Side-chain swaps in a nanobody directed at a DprA winged helix protein

The target is a DprA winged helix domain-containing protein from Syntrophus.

Target sequence, possibly a single domain: MKSVNPDGSVTARARSLLYLLDKPLTPEEISQQLGQPLFHVKNSLHEMVLCRIIDQKGECFVITEHGKEKR

Starting nanobody, numbered sequentially along the chain: QVQLVESGGGLVQAGGSLRLSCAASGFTVSDANTAWFRRAPGKEREFVAAILRKGGTIFYTDSVKGRFTISRDHAKNTVSLQMNSLRPEDTAVYYCAAVVLRRGSPDGTLYWGQGTRVTVSA

This is the structural model for those sequences.
Amino acid sequence: MKSVNPDGSVTARARSLLYLLDKPLTPEEISQQLGQPLFHVKNSLHEMVLCRIIDQKGECFVITEHGKEKR
Amino acid sequence: QVQLVESGGGLVQAGGSLRLSCAASGFTVSDANTAWFRRAPGKEREFVAAILRKGGTIFYTDSVKGRFTISRDHAKNTVSLQMNSLRPEDTAVYYCAAVVLRRGSPDGTLYWGQGTRVTVSA
Repeated sequence: MKSVNPDGSVTARARSLLYLLDKPLTPEEISQQLGQPLFHVKNSLHEMVLCRIIDQKGECFVITEHGKEKR
Repeated sequence: QVQLVESGGGLVQAGGSLRLSCAASGFTVSDANTAWFRRAPGKEREFVAAILRKGGTIFYTDSVKGRFTISRDHAKNTVSLQMNSLRPEDTAVYYCAAVVLRRGSPDGTLYWGQGTRVTVSA
């Protein structure tokens, strides 16, 4: 499952996830709200951390300024 | 151009160790976010470990914590994954990944290597 395209844009699935991050959320909370398997959510989150779209803060994830530009 | 080439895969018995290496060209590994992912037969690629440019922060997936160590070597321009206490469920093709920034932009491009196969026999 891909979250970030080669041109730096995000996929529709990743965009849906980013819209939830108007506040810090855990992978479990994201999985519940999107109705997606936790495994897929965790992979997407780490891909987006690599691409500087989100940051991990403890158990939660937060959108970065760069990530807000991708929504 | 950016290129990532993995090596170090092979066949090993459970409990054994392997060290994977990812040779990078076209960028400096310490200036990029770098990671290892793996794909088991018939499954999607999953995150294994990352080392970030900023602060050198390291993440591991839960199933490998305490067994795997990601590192980078600036002099050799490589990213490595030391895999200890290997289990049959670690069997996969392991891929090196890097996000390389565009000059003058917060955007980066995600690059993947070809992968190196690791087989852990019972």

All structures and outcomes described here come from computation rather than measurement.

Trial 1. L101Y and R102K alter CDR3, where L101 rests against target R52 and R102 has no stable contact. The pair is predicted to leave binding essentially unchanged, and the starting design is retained. Y101 still meets R52 and adds a hydrogen bond to the backbone of target L50, with no evident net benefit.

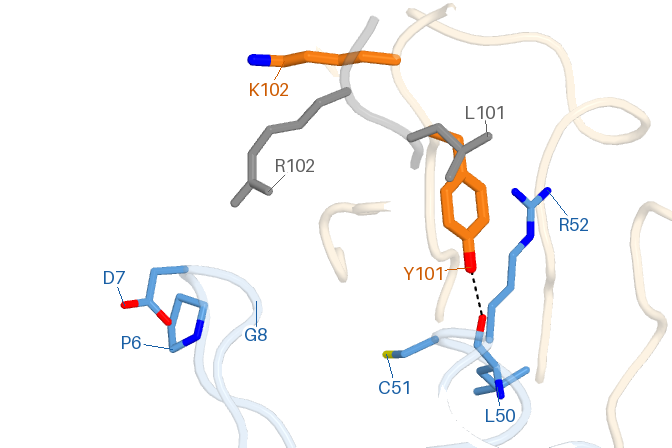
L101Y and R102K near target L50, C51 and R52, with old side chains gray, new ones orange and target residues blue. Dashes in these pictures mark polar contacts in a single prediction; only those that persist from model to model count as bonds in the text.

Trial 2. A35L enlarges a CDR1 residue that touches target L50. If tested, it is expected to come out far behind the best design so far. The variant cannot be placed reliably on the target, possibly because leucine takes up room that L50 needs.

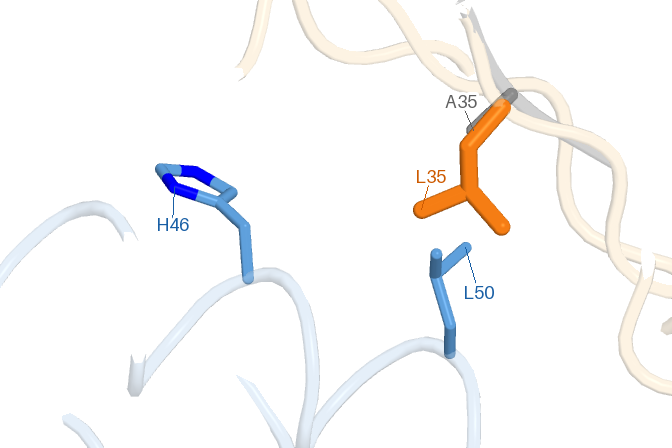
A35L overlaid on the earlier pose, beside target H46 and L50.

Trial 3. L52V shortens a CDR2 residue lying against target V49, and T109Y replaces a CDR3 residue that grazes target P6. Under these swaps, predicted affinity moves downward. Binder V52 hardly reaches V49, while Y109 contacts target D7. The diminished hydrophobic contact may be responsible, although the swaps are not separated.

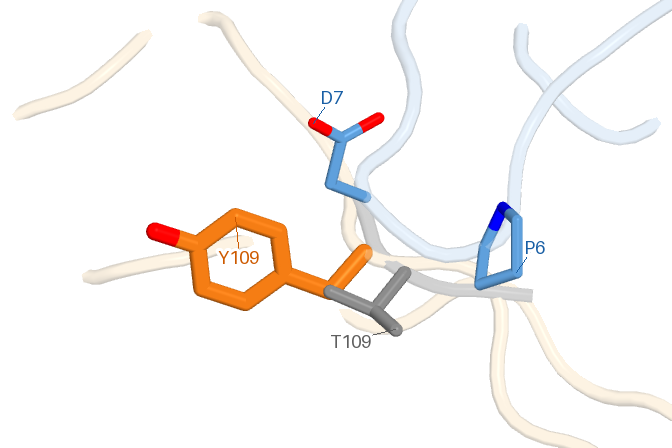
T109Y beside target P6 and D7.

Trial 4. N33F replaces a CDR1 asparagine that sits against target L50 and hydrogen-bonds to its backbone. The variant's modelled grip is far looser than before. No dependable pose emerges; phenylalanine cannot make that hydrogen bond and may also be too bulky.

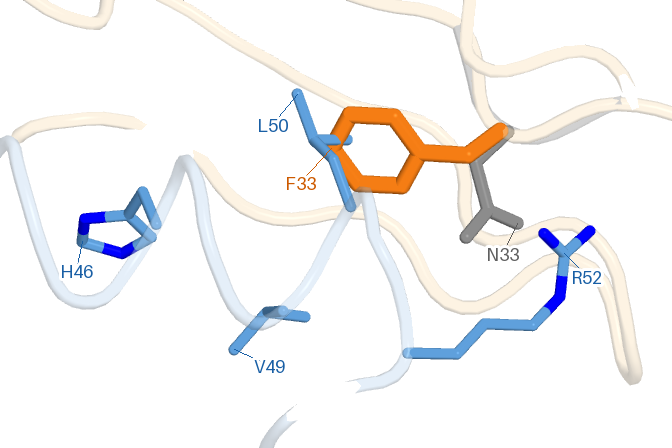
N33F overlaid on the earlier pose, near target V49, L50 and R52.

Trial 5. N33S shortens the same partner of target L50, and R102Q changes a residue without a lasting contact. Together they are predicted to weaken binding greatly. The new contacts are uncertain, but serine may be too short to reach the backbone as asparagine does.

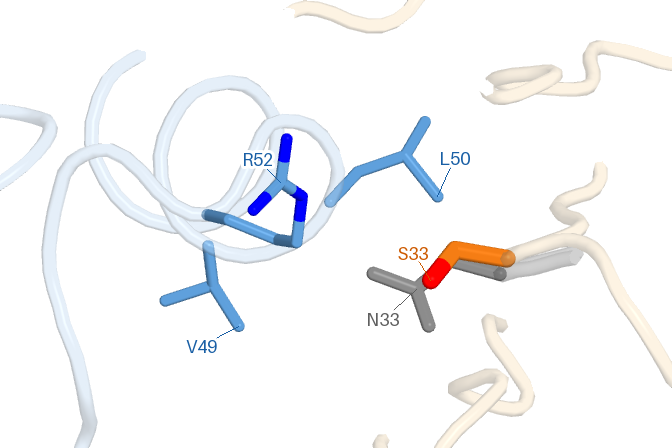
N33S near target V49, L50 and R52.

Trial 6. R102S again replaces the unengaged arginine, while L110D changes a CDR3 leucine that brushes target E47. In a test, this pair is expected to trail the best design so far by a wide margin. No binding arrangement can be trusted, though repulsion between the new aspartate and E47 is a plausible cause.

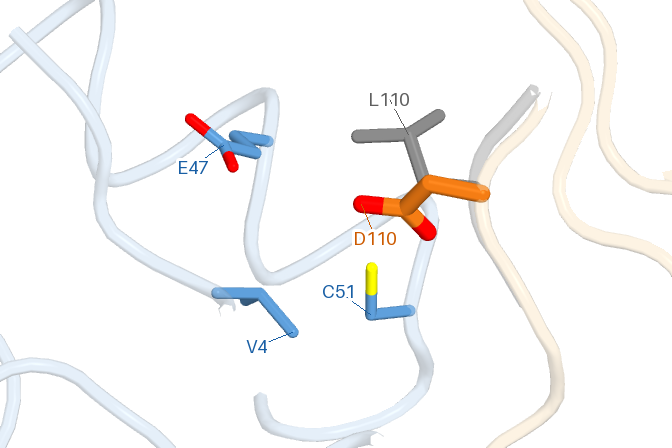
L110D overlaid on the earlier pose, near target V4, E47 and C51.

Trial 7. D31Y changes a CDR1 residue with no stable contact, and L110F replaces the leucine at the edge of target E47. Computed affinity moves upward, and both swaps are carried forward. F110 lies against target M1, L50 and C51, binder F37 gains contact with E47, and Y31 remains unengaged. Fuller hydrophobic packing may explain the gain, but neither swap is tried alone.

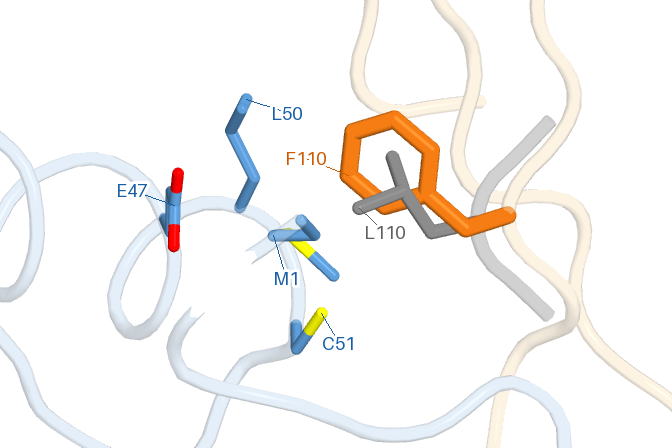
L110F among target M1, E47, L50 and C51.

Trial 8. F59W enlarges a CDR2 ring touching target V49 and Q56, and R102W replaces the unengaged arginine. The variant's predicted grip is looser than before. W59 keeps both partners, reaches target H46 and hydrogen-bonds to Q56, while W102 finds no partner and binder P106 loses target H66. These contacts do not readily explain the decline.

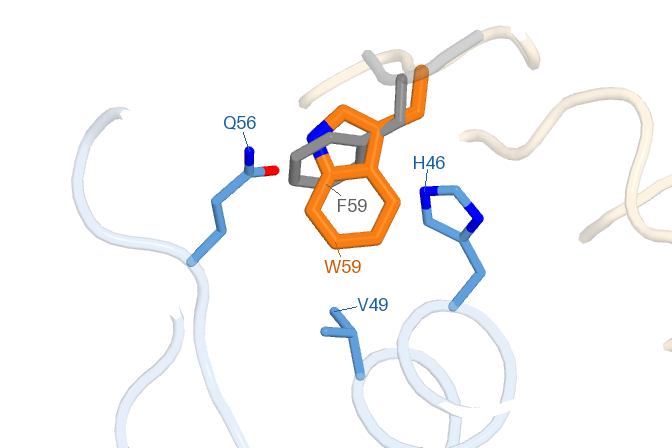
F59W beside target H46, V49 and Q56.

Trial 9. F59M exchanges the same ring, on target V49 and Q56, for a flexible chain. The swap is predicted to strengthen binding and joins the best design so far. M59 keeps V49 and trades Q56 for target H46. Methionine may conform to this surface better than a rigid ring does.

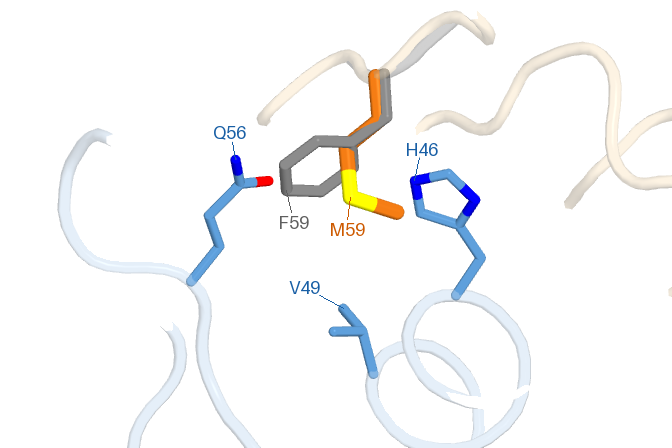
F59M beside target H46, V49 and Q56.

Trial 10. N33V removes the amide bonded to the backbone of target L50, and D107H removes a CDR3 carboxylate that hydrogen-bonds to target H66 and forms a salt bridge with target K70. If tested, the variant is expected to fall far behind the best design so far. Its placement is unresolved. Loss of either polar attachment could account for the drop.

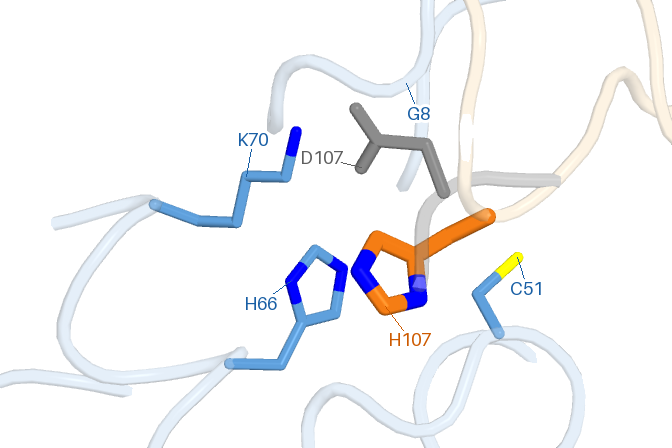
D107H near target H66 and K70.

Trial 11. F110I replaces the ring that contacts target M1, L50 and C51. Predicted affinity does not move appreciably, and F110 stays. Isoleucine retains only C51, which suggests that the ring's contacts with M1 and L50 are dispensable.

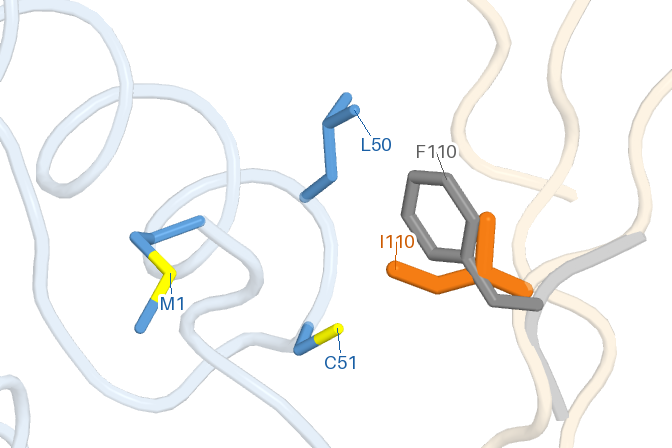
F110I beside target M1, L50 and C51.

Trial 12. A35F puts an aromatic ring in place of the methyl group touching target L50. The modelled grip is much looser than before. As with leucine, no reliable complex results, supporting the inference that this position has room only for a small residue.

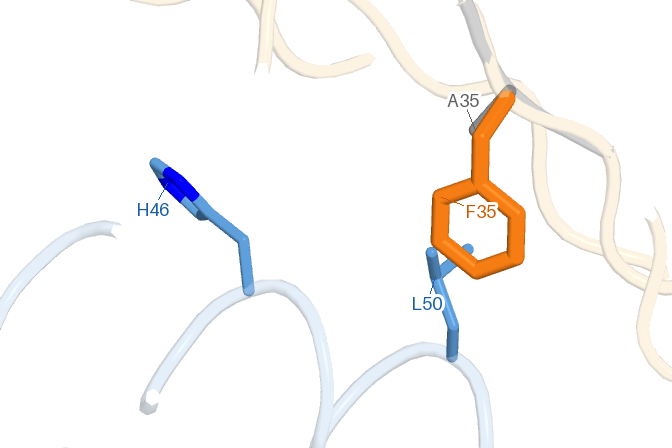
A35F overlaid on the earlier pose, beside target H46 and L50.

Trial 13. N33D puts a charge on the residue bonded to the backbone of target L50, and F110I again removes the ring from target M1, L50 and C51. The pair is predicted to weaken binding sharply. D33 still touches L50 and forms a salt bridge with target R52, but the backbone bond disappears; I110 keeps only C51. Binder L52 and L101 also lose their contacts. Since F110I alone is neutral, N33D is the likely cause, probably because aspartate cannot donate a hydrogen bond to a backbone carbonyl.

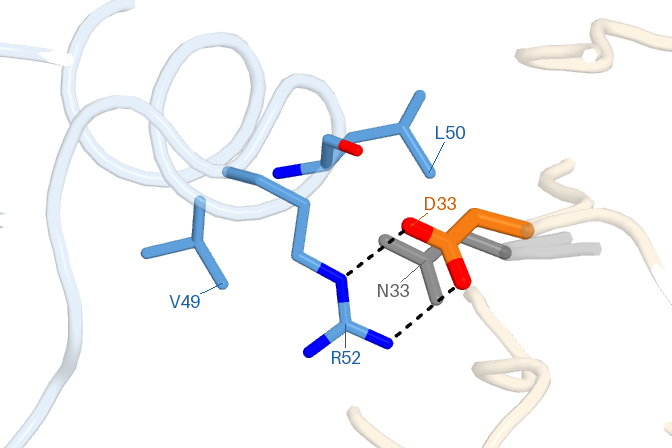
N33D near target V49, L50 and R52.

Trial 14. V99H replaces a CDR3 valine on target L50 and C51, and F110R replaces the ring touching those residues and target M1. If tested, the pair is expected to come out ahead of the best design so far, and both swaps are kept. Each new residue preserves contact with L50 and C51. H99 also lies against target R52 and hydrogen-bonds to it through backbone and side chain. R110 meets target V4, bonds to its backbone and forms a salt bridge with target E47. Adding polar bonds while preserving packing probably helps, though the credit cannot be divided.

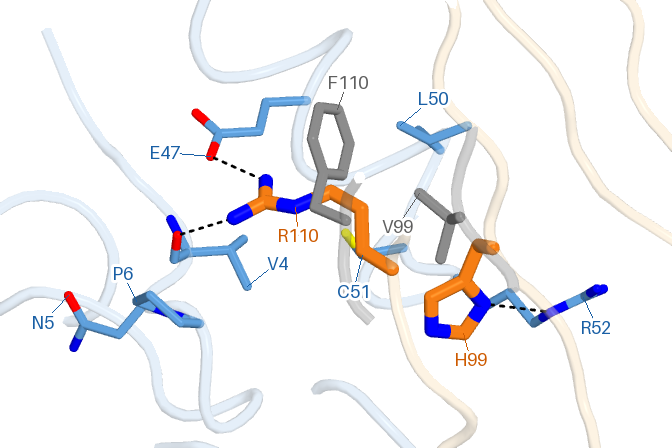
V99H and F110R among target V4, E47, L50, C51 and R52.

Trial 15. M59P replaces the methionine now touching target H46 and Q56, and P106I changes a CDR3 proline that no longer has a stable contact. Under these swaps, computed affinity falls steeply. P59 keeps only H46, and I106 skims target H66 and E69. Losing Q56 may matter, as may backbone changes from adding one proline and removing another.

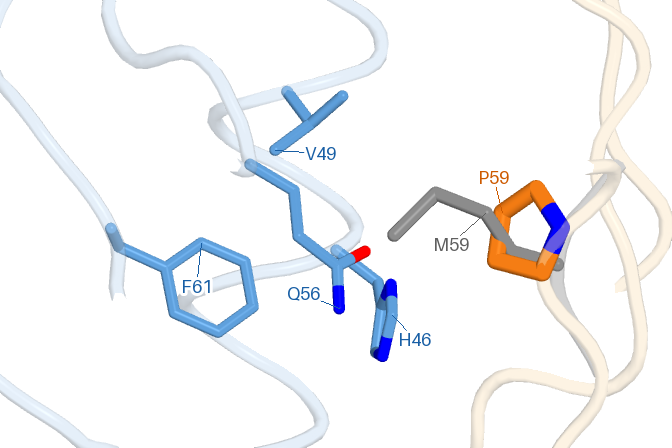
M59P near target H46, V49, Q56 and F61.

Trial 16. H99D replaces the histidine engaging target L50, C51 and R52, and R110L replaces the arginine spanning target V4, E47, L50 and C51. The variant's predicted grip is looser than before. D99 touches L50 and forms a salt bridge with R52, while L110 holds only C51. The new charge pair apparently cannot offset the lost packing and polar bonds.

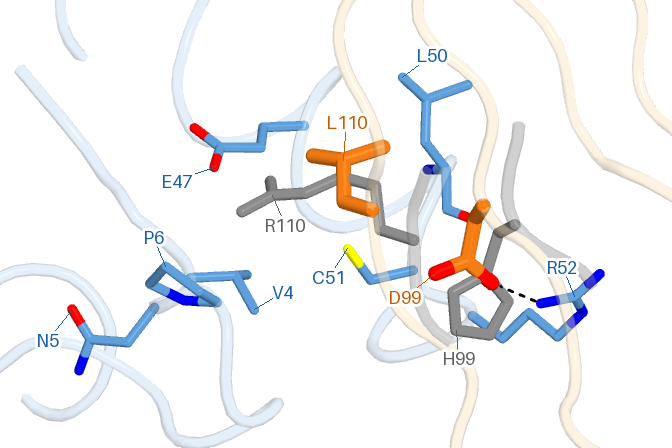
H99D and R110L among target V4, E47, L50, C51 and R52.

Trial 17. A32S in CDR1 and A97K in CDR3 replace alanines in marginal contact with target R52 and L50, respectively. They are predicted to weaken binding severely. S32 has no stable partner, and K97 forms a salt bridge with target E47, but the nanobody shifts and loses contacts with target M1, V49 and Q56. The long lysine may not fit the earlier arrangement.

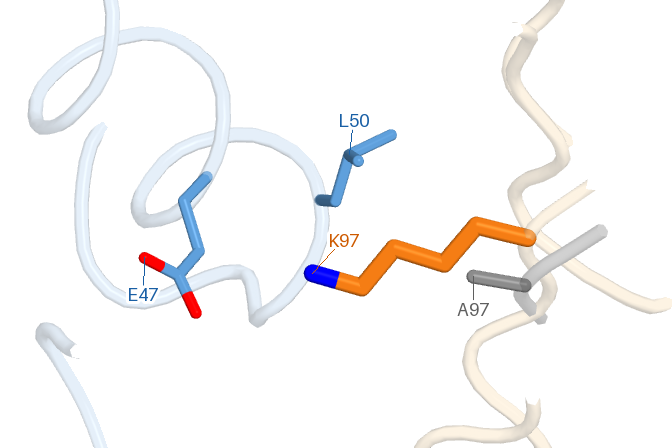
A97K beside target E47 and L50.

Trial 18. L101Y replaces the leucine on target R52, and R110A truncates the arginine touching target V4, E47, L50 and C51. In a test, the pair is expected to finish behind the best design so far. Y101 keeps R52, whereas A110 only grazes C51, and binder F37 loses L50. Because L101Y was tolerated alongside R102K, removal of arginine 110 is the likelier cause.

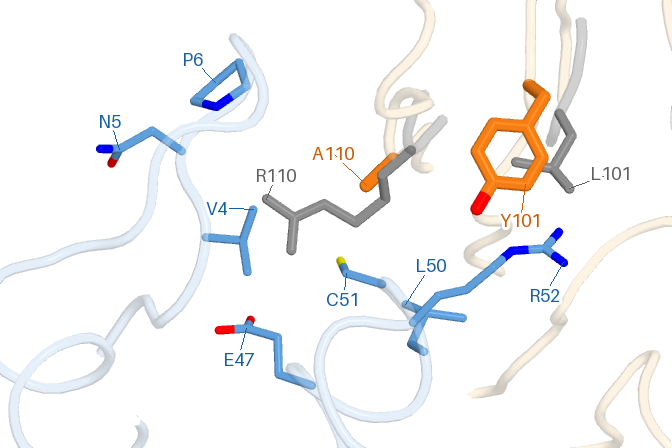
L101Y and R110A among target V4, E47, L50, C51 and R52.

The best design overall comes from trial 14 and carries D31Y, F59M, V99H and L110R. It has a confidently modelled interface and is predicted to bind far better than the starting nanobody.

Final sequence: QVQLVESGGGLVQAGGSLRLSCAASGFTVSYANTAWFRRAPGKEREFVAAILRKGGTIMYTDSVKGRFTISRDHAKNTVSLQMNSLRPEDTAVYYCAAHVLRRGSPDGTRYWGQGTRVTVSA

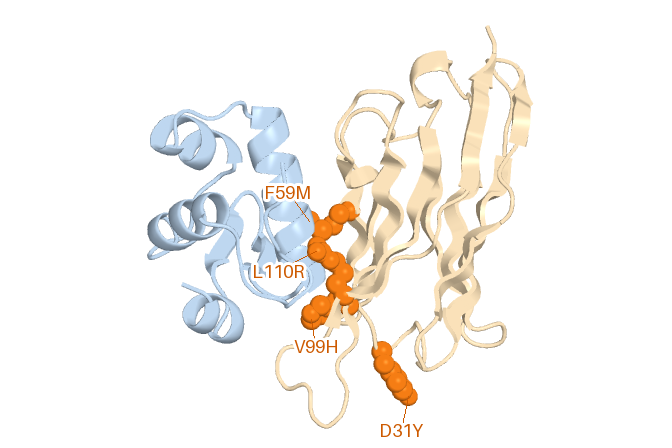
The final complex, with the target pale blue, the nanobody pale orange and side chains that differ from the start as orange spheres.

The predictions favor a binder that surrounds target L50 and C51 while bonding to nearby polar groups. Binder position 33 appears to need asparagine, which bonds to the backbone of target V49 and L50. Histidine at 99 and arginine at 110 are favored as a pair, combining packing with bonds to target R52, V4 and E47.

Around this center, the models favor flexible methionine at binder position 59, against target H46 and Q56, and retain leucines at 52 and 101, against target V49 and R52. Framework F37 and F47 cover target L50 and H46, and binder D62 and D107 pair with target K42 and K70, although no trial isolates their value.

The predictions argue against bulk at binder position 35 and against replacing N33. With less certainty, since the swaps come in pairs, they also disfavor lysine at 97, proline at 59, and aspartate or alanine at 110. A new salt bridge is not expected to help when it costs established packing or backbone hydrogen bonds.